Researcher: The target is segregation and condensation protein B from Bombilactobacillus: MSLNQDLVALLYTAGDQGITLVDLAATLQTDQAAIRQHLEDLMQQMTQDNQEALVIQQYGDIYKLLTKPQYYTLIKNYWQLQQTTTLSQAALEILAIIAYRQPITRVEIDEIRGVKNSSSTLQTLVIRQLVQNVGHKNAPGRPRLYGTTPEFLDYFGLKNLAQLPDLSEFQNEKFPDQENFHLFNQSTSQTED

The starting nanobody is: QVQLVESGGGMVQPGGSLRLSCAASGFDFNLYAMSWVRRAPGKGPEWVSTIIGFASITKYADSVKGRFTISRDNAKNTLYLQMNSLKPEDTALYYCTAEQLFPAPNSGIRLYYWGQGTQVTVSS

Computed backbone of the complex, before any changes:
């Protein structure tokens, strides 16, 4: 088992968040200089190998395993074709938070959801054009702010955000007349299984 | 399957308190607007209160502001209505409702679910 195989396994597991040199060294119980040298060699080998679809990229002290840039259009098309499939529960929750709380940062979304793992789902929503970067928060680190898009409205068949519950000005107008109360319940009995 | 089951109703004297519960199953609370709606004898449905699944958005009808408190426990999938300073005008059948935040992309249908209701009677 080579150290390079261990590095790839950890980079794959870390996903979109990536992993720092410090954490790699601690996990593998190997000094940082050795890890850095192995990473640099592996990055060059993967980049030069025409049969390799993946590359390792460094972002500051974070390393990520990514698809090579030449596959961007292929992967974007794959995600766009998935528009006919249902969004995951995590994706729908993130969309709901953004729709009601925009503009909002990823950390704020994570705090509301009680998790630290929204980045891959958020990236998927950006690729599918349901969410967009709408600026940066004036705070340390200048974190990105997210909002919904016109494509979000089209995806759900909404004319505007005011058609979401509790964004309208009058709650009583959403509830049916009392004469149609039982008819409304009959309509909802066609729930999807 | 989606189920909404209300409990905690009963008879109480004016000025008293009751706590209604709605046990929900079959859906993710965070994707629904949860409401209490009441129907007094001989009247149509009256919206009472709504909570959106992230706890920071609550709204109340003017007739109950300051007396009623809506809350939820996501771990238990349970919606609550704390009713204080009850008046005879609060006498009604109280329903728990769930309104889907996003319409289904393939059908455009927004689903609404209603419980069977729990009776609250406020009388001397």
């Amino acid at each position: 088992m080579s150290l390079n195989q261990d590095l790839v396994a950890l980079l794959y597991t870390a996903g979109d968040q990536g992993i720092t040199l410090v954490d790699l060294a601690a996990t593998l119980q190997t000094d940082q200089a050795a890890i850095r040298q192995h990473l640099e060699d592996l990055m060059q080998q993967m980049t030069q190998d025409n049969q390799e679809a993946l590359v390792i990229q460094q972002y500051g002290d974070i390393y990520k395993l990514l698809t090579k840039p030449q596959y961007y259009t292929l992967i974007k098309n794959y995600w766009q074709l998935q528009q006919t499939t249902t969004l995951s529960q995590a994706a729908l929750e993130i969309l709901a938070i953004i729709a009601y709380r925009q503009p909002i940062t990823r950390v704020e979304i994570d705090e509301i959801r009680g998790v630290k793992n929204s980045s891959s789902t958020l990236q998927t929503l950006v690729i599918r054009q349901l969410v967009q970067n709408v600026g940066h928060k004036n705070a340390p680190g200048r974190p990105r702010l997210y909002g919904t898009t016109p494509e979000f409205l089209d995806y759900f068949g909404l004319k505007n955000l005011a058609q979401l519950p509790d964004l309208s000005e009058f709650q009583n107008e959403k509830f049916p007349d009392q004469e149609n109360f039982h008819l409304f319940n009959q309509s909802t009995s066609q729930t999807e299984d | 399957q989606v189920q909404l089951v209300e409990s905690g109703g009963g008879m109480v004297q004016p000025g008293g308190s009751l706590r209604l519960s709605c046990a929900a199953s079959g859906f993710d609370f965070n994707l629904y607007a949860m409401s209490w709606v009441r129907r007094a004898p001989g009247k149509g449905p009256e919206w009472v209160s709504t909570i959106i699944g992230f706890a920071s958005i609550t709204k109340y009808a003017d007739s109950v502001k300051g007396r009623f408190t809506i809350s939820r426990d996501n771990a238990k999938n349970t919606l609550y209505l704390q009713m204080n300073s009850l008046k005879p005008e609060d006498t009604a059948l109280y329903y728990c409702t769930a309104e889907q935040l996003f319409p289904a992309p393939n059908s455009g249908i927004r689903l609404y679910y209603w419980g069977q209701g729990t009776q609250v009677t406020v009388s001397s």

Modeller: All structures and binding changes here are computed predictions, not laboratory measurements.

Researcher: Numbering each chain sequentially, binder Lys59 in CDR2 rests against target Asp166, and Pro103 in CDR3 against target Leu158. Is Lys59Ser/Pro103Leu bad news for predicted binding?

Modeller: Yes, very bad news, so the starting design remains the baseline. No reliable pose emerges. Losing a positive charge beside aspartate or loosening CDR3 could each be responsible.

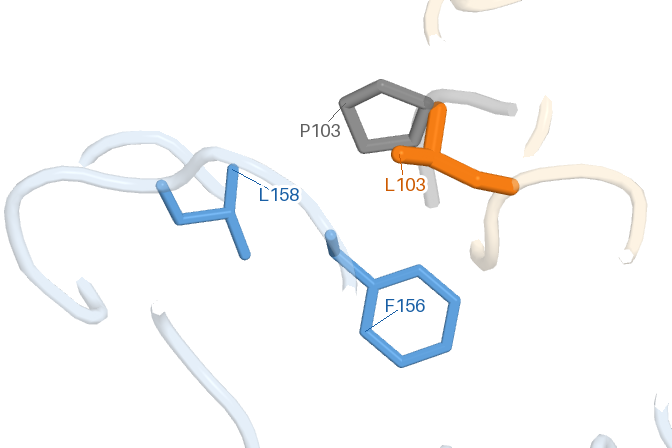
Pro103Leu overlaid on the earlier pose near target Phe156 and Leu158, with the old side chain gray, the new orange and target residues blue. In every panel, a dashed line is a polar contact in that particular model; only those that persist from model to model count as bonds in the text.

Researcher: In CDR2, Phe54 contacts target Ala96, Ile97 and Ile112, while Ser56 hydrogen-bonds to target Arg101. Is predicted binding lower or higher after Phe54Ile/Ser56Gly?

Modeller: Higher, and this becomes the baseline. Ile54 meets target Glu93, Ala96 and Ile97, and Gly56 only grazes Arg101. The binder shifts, setting its Ala55 against target Tyr100 and giving its Asn106 a backbone hydrogen bond with target Tyr155. Smaller residues may seat the loop better, though neither mutation earns credit alone.

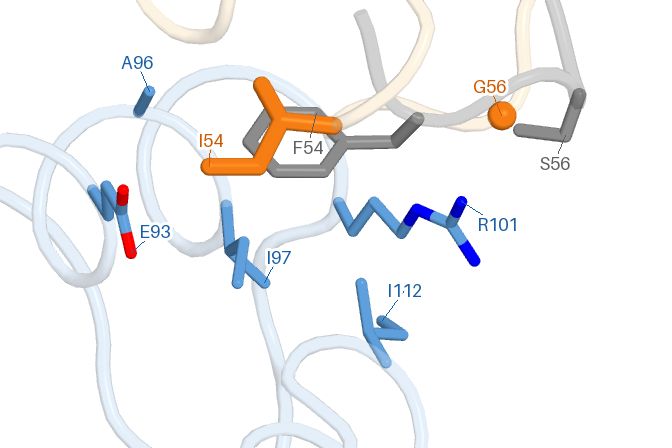
Phe54Ile/Ser56Gly with target Glu93, Ala96, Ile97, Arg101 and Ile112.

Researcher: In CDR3, Ala104 brushes target Phe156 and Tyr112 lies against target Phe181. Does Ala104Leu/Tyr112Leu make the modelled binder less effective?

Modeller: Yes, it is predicted to bind less well, so both are dropped. Neither leucine holds a steady contact, and the shifted pose separates binder Trp47 from target Phe175. Lost aromatic packing is a plausible cause.

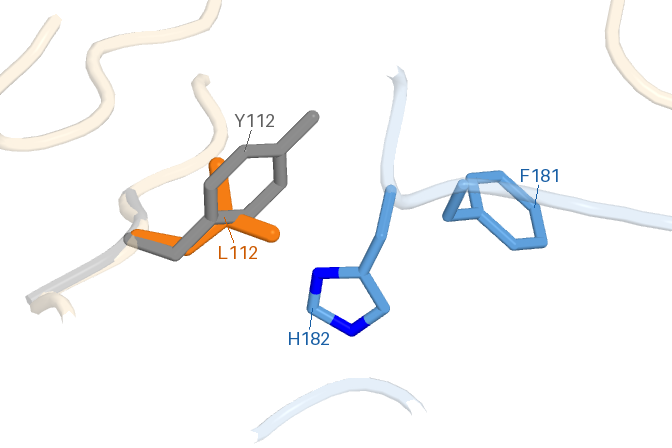
Tyr112Leu near target Phe181 and His182, with the old binder overlaid on the new pose.

Researcher: Ile52 in CDR2 touches target Tyr100 and Pro165. Is Ile52Glu favourable or unfavourable for predicted binding?

Modeller: Unfavourable, so isoleucine stays. Glutamate keeps Tyr100 but loses Pro165, and binder Asn106 loses its backbone bond as the pose moves. A charge probably sits poorly against these largely nonpolar rings.

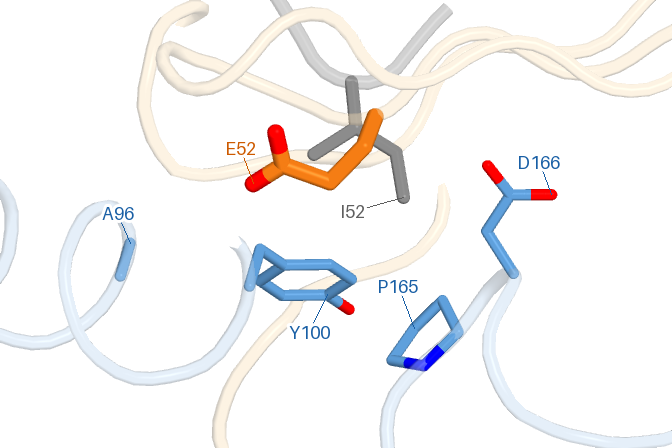
Ile52Glu with target Tyr100, Pro165 and Asp166.

Researcher: Ala55 in CDR2 contacts target Tyr100, and its backbone hydrogen-bonds to target Arg101. Does Ala55Thr tend to improve or spoil computed binding?

Modeller: It seems to do neither, and isn't kept. Both interactions survive, and a shift brings binder Ile54 against target Arg113. There appears to be room for a slightly larger side chain.

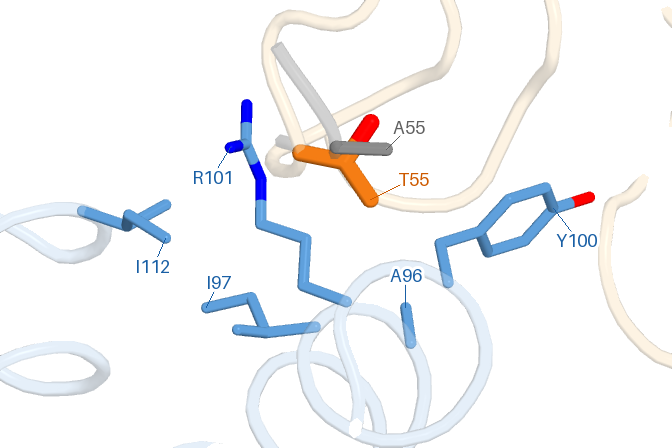
Ala55Thr with target Ile97, Tyr100 and Arg101.

Researcher: Binder Ile54 touches target Glu93, Ala96 and Ile97, and Tyr113 in CDR3 touches target Ser189. Does Ile54Arg/Tyr113Arg lose or gain predicted affinity against the baseline?

Modeller: It loses predicted affinity and is discarded. Arg54 forms a salt bridge with target Glu93 and contacts target Ile97, Ile112 and Arg113, while the binder's own Arg113 just skims target Asn185. The pose moves, taking binder Ala55 off target Tyr100. The salt bridge may not repay the disturbed packing, but either mutation could be responsible.

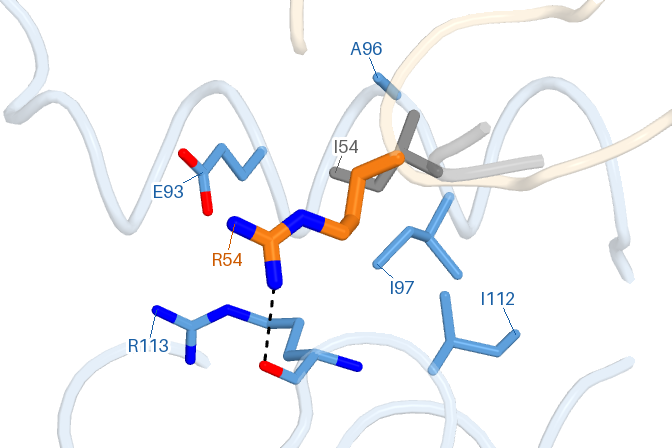
Ile54Arg with target Glu93, Ile97, Ile112 and Arg113.

Researcher: Binder Lys59 now touches target Leu167. Phe102 in CDR3 sits among target Leu92, Leu95, Ala96, Phe152, Phe156 and Leu164. Is Lys59Ser/Phe102Ile bad news for modelled binding?

Modeller: Yes, the prediction is far worse, and the baseline stands. The binder cannot be placed with confidence. Isoleucine may underfill that hydrophobic pocket, but Lys59Ser also features in the first round's collapse and could explain both.

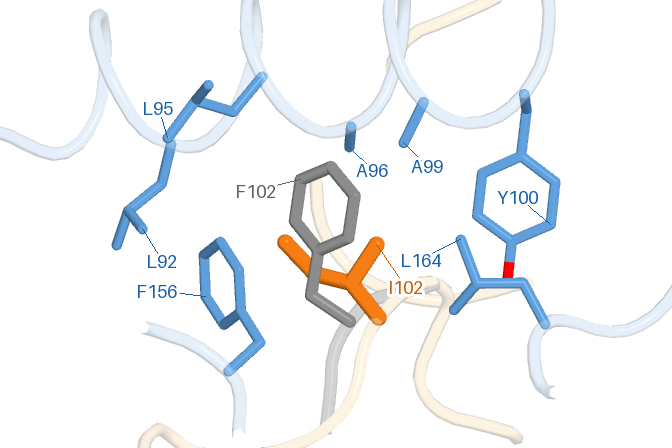
Phe102Ile with target Leu92, Leu95, Ala96, Phe156 and Leu164.

Researcher: Back at binder Ala55, against target Tyr100 and bonded to target Arg101, is predicted binding lower or higher after Ala55Trp?

Modeller: Much lower, so alanine stays. Tryptophan reaches target Ala96, Ile97, Tyr100, Arg101, Ile112 and Leu167, but the backbone bond goes. In CDR3, Leu101 leaves target Pro165 and Arg110 loses its hydrogen bond to target Gln163. Since threonine is tolerated, the bulky ring probably levers the binder out of position.

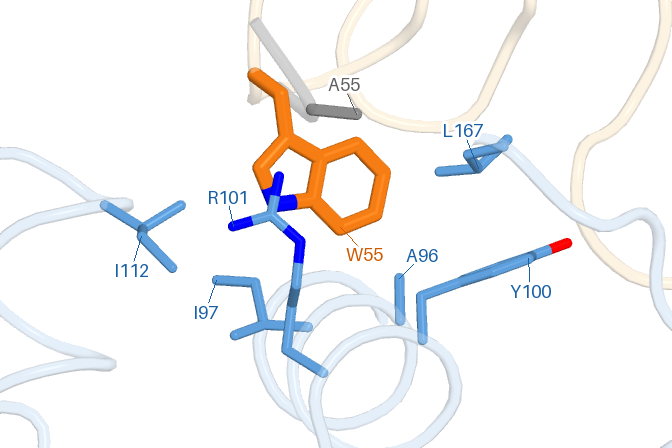
Ala55Trp near target Ile97, Tyr100, Arg101 and Leu167, with the old binder overlaid on the new pose.

Researcher: Leu111 in CDR3 has no consistent target contact. Is Leu111Asn favourable or unfavourable for computed binding?

Modeller: Favourable, and it joins the baseline. Asn111 hydrogen-bonds to target Ser187. In the adjusted pose, binder Ile109 also meets Ser187, binder Gly108 bonds backbone to backbone with target Gln190, and framework Tyr95 contacts target Phe181, although binder Asn106 loses its bond. The amide seems to engage a polar loop in a way leucine cannot.

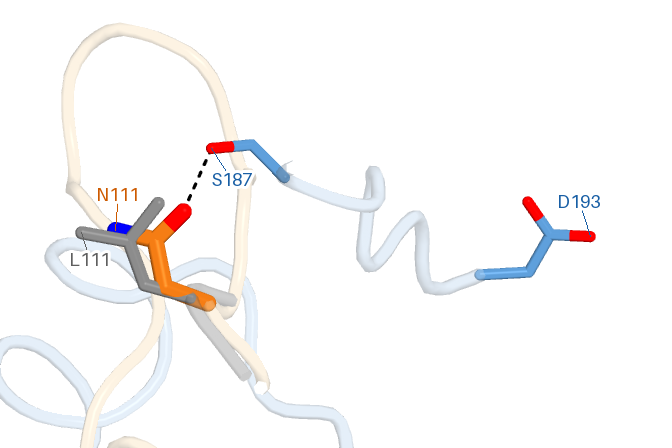
Leu111Asn with target Ser187 and Asp193.

Researcher: Binder Ile54 now lies against target Glu93 and Ile97, its backbone bonded to target Arg101. Does Ile54Lys tend to improve or spoil predicted binding?

Modeller: It tends to spoil it, and is dropped. Lysine contacts target Ile97, Ile112 and Arg113 without pairing with Glu93. The pose shifts, and the losses include binder Ala55's contact with target Tyr100. As with arginine, a long cationic chain may unseat CDR2.

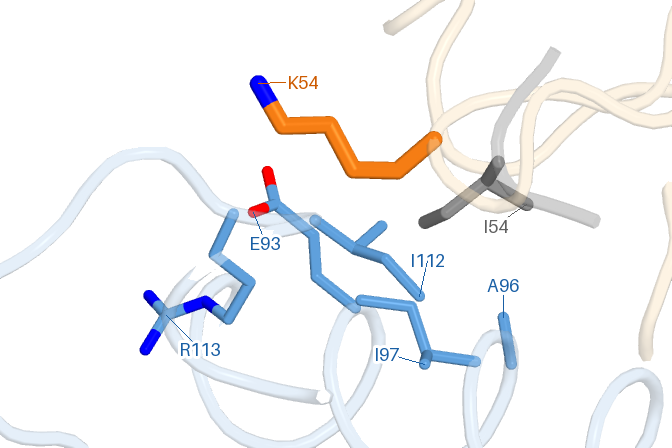
Ile54Lys with target Glu93, Ile97, Ile112 and Arg113.

Researcher: In CDR3, Ser107 grazes target Ser189 and Tyr112 now rests on target Phe184. Does Ser107Phe/Tyr112Thr lose or gain modelled affinity?

Modeller: It is predicted to lose, so neither is kept. Phe107 only brushes target Tyr72, and Thr112 scarcely reaches target Phe184, Asn185 and Gln186. Binder Pro105, Gly108 and Ile109 lose contacts too. Both rounds replacing Tyr112 suggest its ring matters, though neither isolates it.

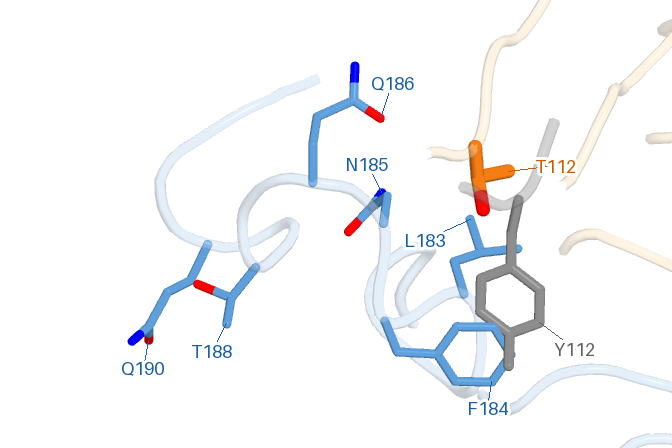
Tyr112Thr with target Phe184, Asn185 and Gln186.

Researcher: Binder Ala55 still engages target Tyr100 and Arg101, and binder Lys59 now forms a salt bridge with target Asp166. Does Ala55Trp/Lys59Thr make the modelled binder less effective?

Modeller: Yes, far less effective in the prediction, and the baseline holds. There is no dependable pose to inspect. Tryptophan alone is already very damaging, so the cost of removing the salt bridge is unclear.

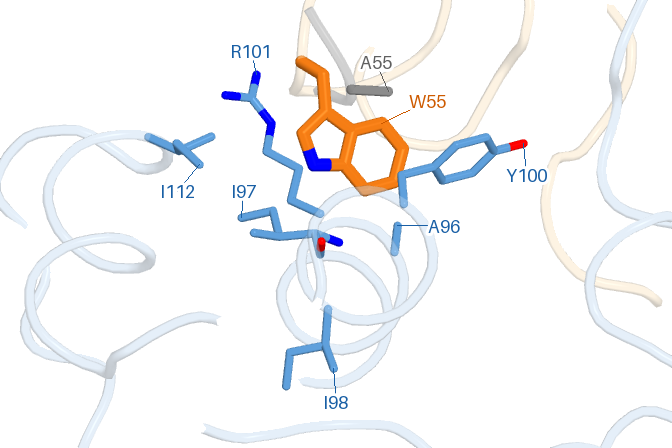
Ala55Trp overlaid on the earlier pose near target Ile97, Tyr100 and Arg101.

Researcher: Asn30 in CDR1 lies against target Glu93. Is Asn30Leu bad news for predicted binding?

Modeller: No, neither good nor bad, and asparagine stays. Leucine hardly reaches Glu93. Binder Ile57 gains contact with target Arg101, while binder Asp28, Arg39 and Gly108 lose interactions. Asparagine's contact probably contributes little.

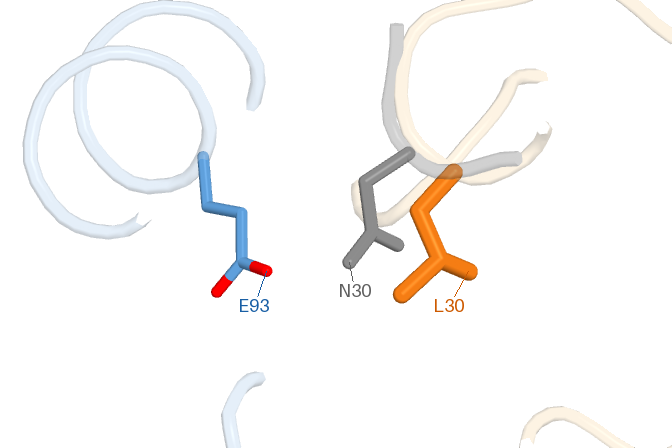
Asn30Leu near target Glu93, with the old binder overlaid on the new pose.

Researcher: Ile109 in CDR3 touches target Ser187 and Thr188. Is computed binding lower or higher after Ile109Thr?

Modeller: Essentially the same, so the baseline is unchanged. Threonine retains only the Ser187 contact. Beside this polar loop, a smaller branched side chain apparently suffices.

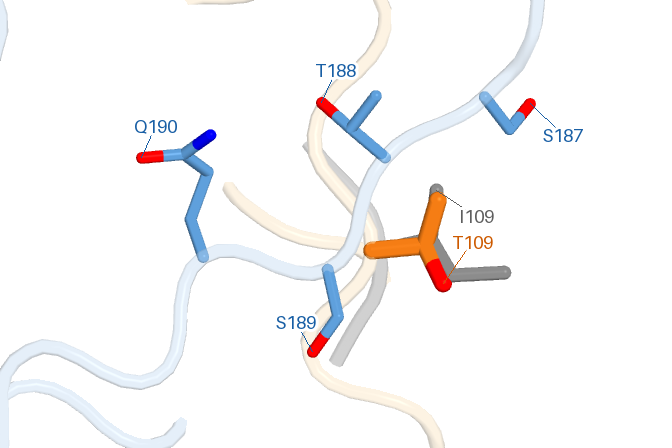
Ile109Thr with target Ser187, Thr188, Ser189 and Gln190.

Researcher: With binder Ile54 against target Glu93 and Ile97 and bonded to target Arg101, is Ile54Leu favourable or unfavourable for predicted binding?

Modeller: Neither; it looks neutral and isn't adopted. Leucine keeps both packing contacts, though the Arg101 bond goes and binder Gly108, Ile109 and Arg110 lose interactions with the polar loop. A medium aliphatic side chain seems to matter more than those individual links.

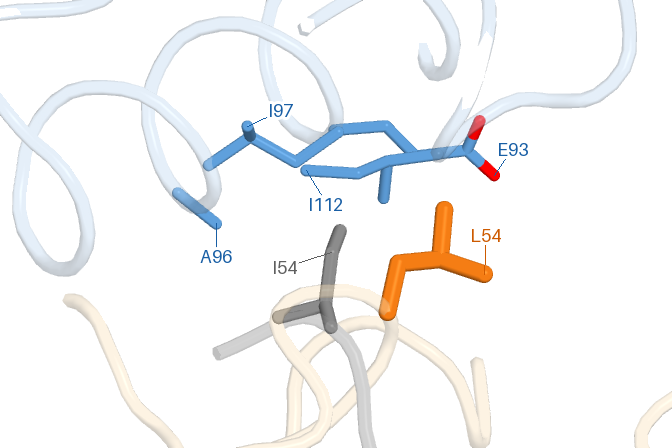
Ile54Leu with target Glu93, Ala96, Ile97 and Ile112.

Researcher: Gln100 in CDR3 only skims target Pro165. Does Gln100Met tend to improve or spoil modelled binding?

Modeller: It seems to do neither, so glutamine remains. Methionine touches Pro165 just as lightly. Elsewhere, binder Ile57 meets target Arg101 and binder Asp28 stops packing against target Gln89. This side chain is probably peripheral to the interface.

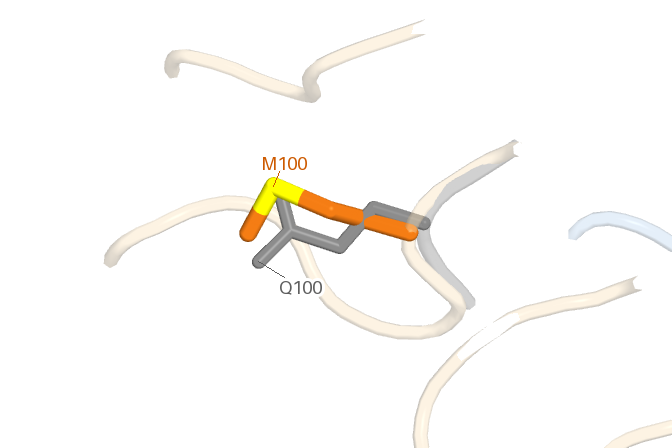
Gln100Met, with no target residue near enough to draw.

Researcher: Binder Ile54 still engages target Glu93, Ile97 and Arg101. Glu99 in CDR3 touches target Pro165 and forms a salt bridge with target Lys174. Does Ile54Phe/Glu99Gln lose or gain predicted affinity?

Modeller: It loses predicted affinity and is set aside. Phe54 meets target Ile97 and Ile112, while Gln99 touches target Pro165 and Phe170 without the salt bridge. Binder Ile109 and Arg110 also lose contacts. The restored bulk, the missing charge or both may be the cause.

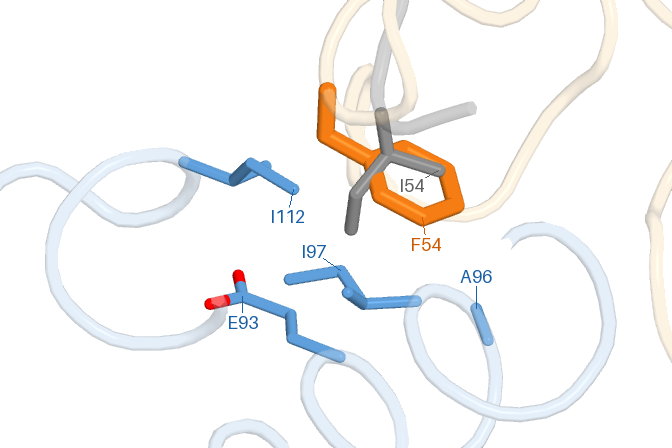
Ile54Phe with target Glu93, Ala96, Ile97 and Ile112.

Researcher: Which design is best overall?

Modeller: Phe54Ile/Ser56Gly/Leu111Asn, which has a confidently modelled interface and is predicted to bind far better than the start: QVQLVESGGGMVQPGGSLRLSCAASGFDFNLYAMSWVRRAPGKGPEWVSTIIGIAGITKYADSVKGRFTISRDNAKNTLYLQMNSLKPEDTALYYCTAEQLFPAPNSGIRNYYWGQGTQVTVSS

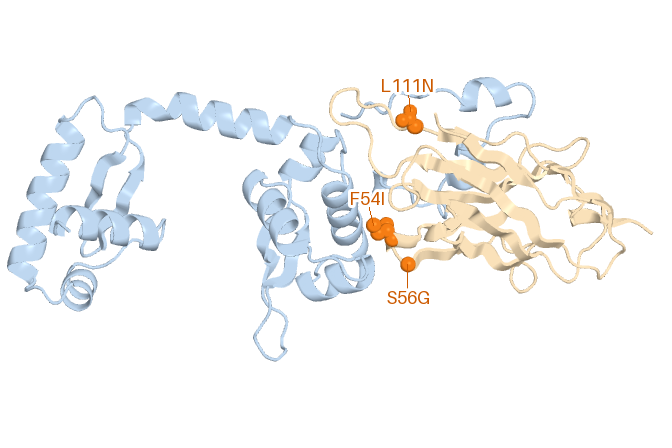
The final complex, with the target pale blue, the binder pale orange and side chains that differ from the start as orange spheres.

Researcher: What does this target want from a binder?

Modeller: The predictions favour a hydrophobic core with polar partners around it. Binder Phe102 fills the pocket around target Leu95, Phe152, Phe156 and Leu164, while binder Ile52 and Leu101 cover target Tyr100. The binder's aromatic Trp47, Tyr95, Tyr112 and Trp114 meet the patch of target Phe175, Phe181 and Phe184. Binder Lys59 and Glu99 pair with target Asp166 and Lys174, respectively. Apart from Ile52, the case for keeping these rests on contacts or paired mutations.

In CDR2, the predictions favour isoleucine or leucine at 54, a small residue at 55 and glycine at 56, the last supported only together with Ile54. In CDR3, they favour asparagine at 111, hydrogen-bonding to target Ser187. Binder positions 30, 100 and 109 tolerate the mutations tried. The changes to avoid are a negative charge at 52, long cationic chains at 54 and bulk at 55, where extra contacts come with much weaker predicted binding.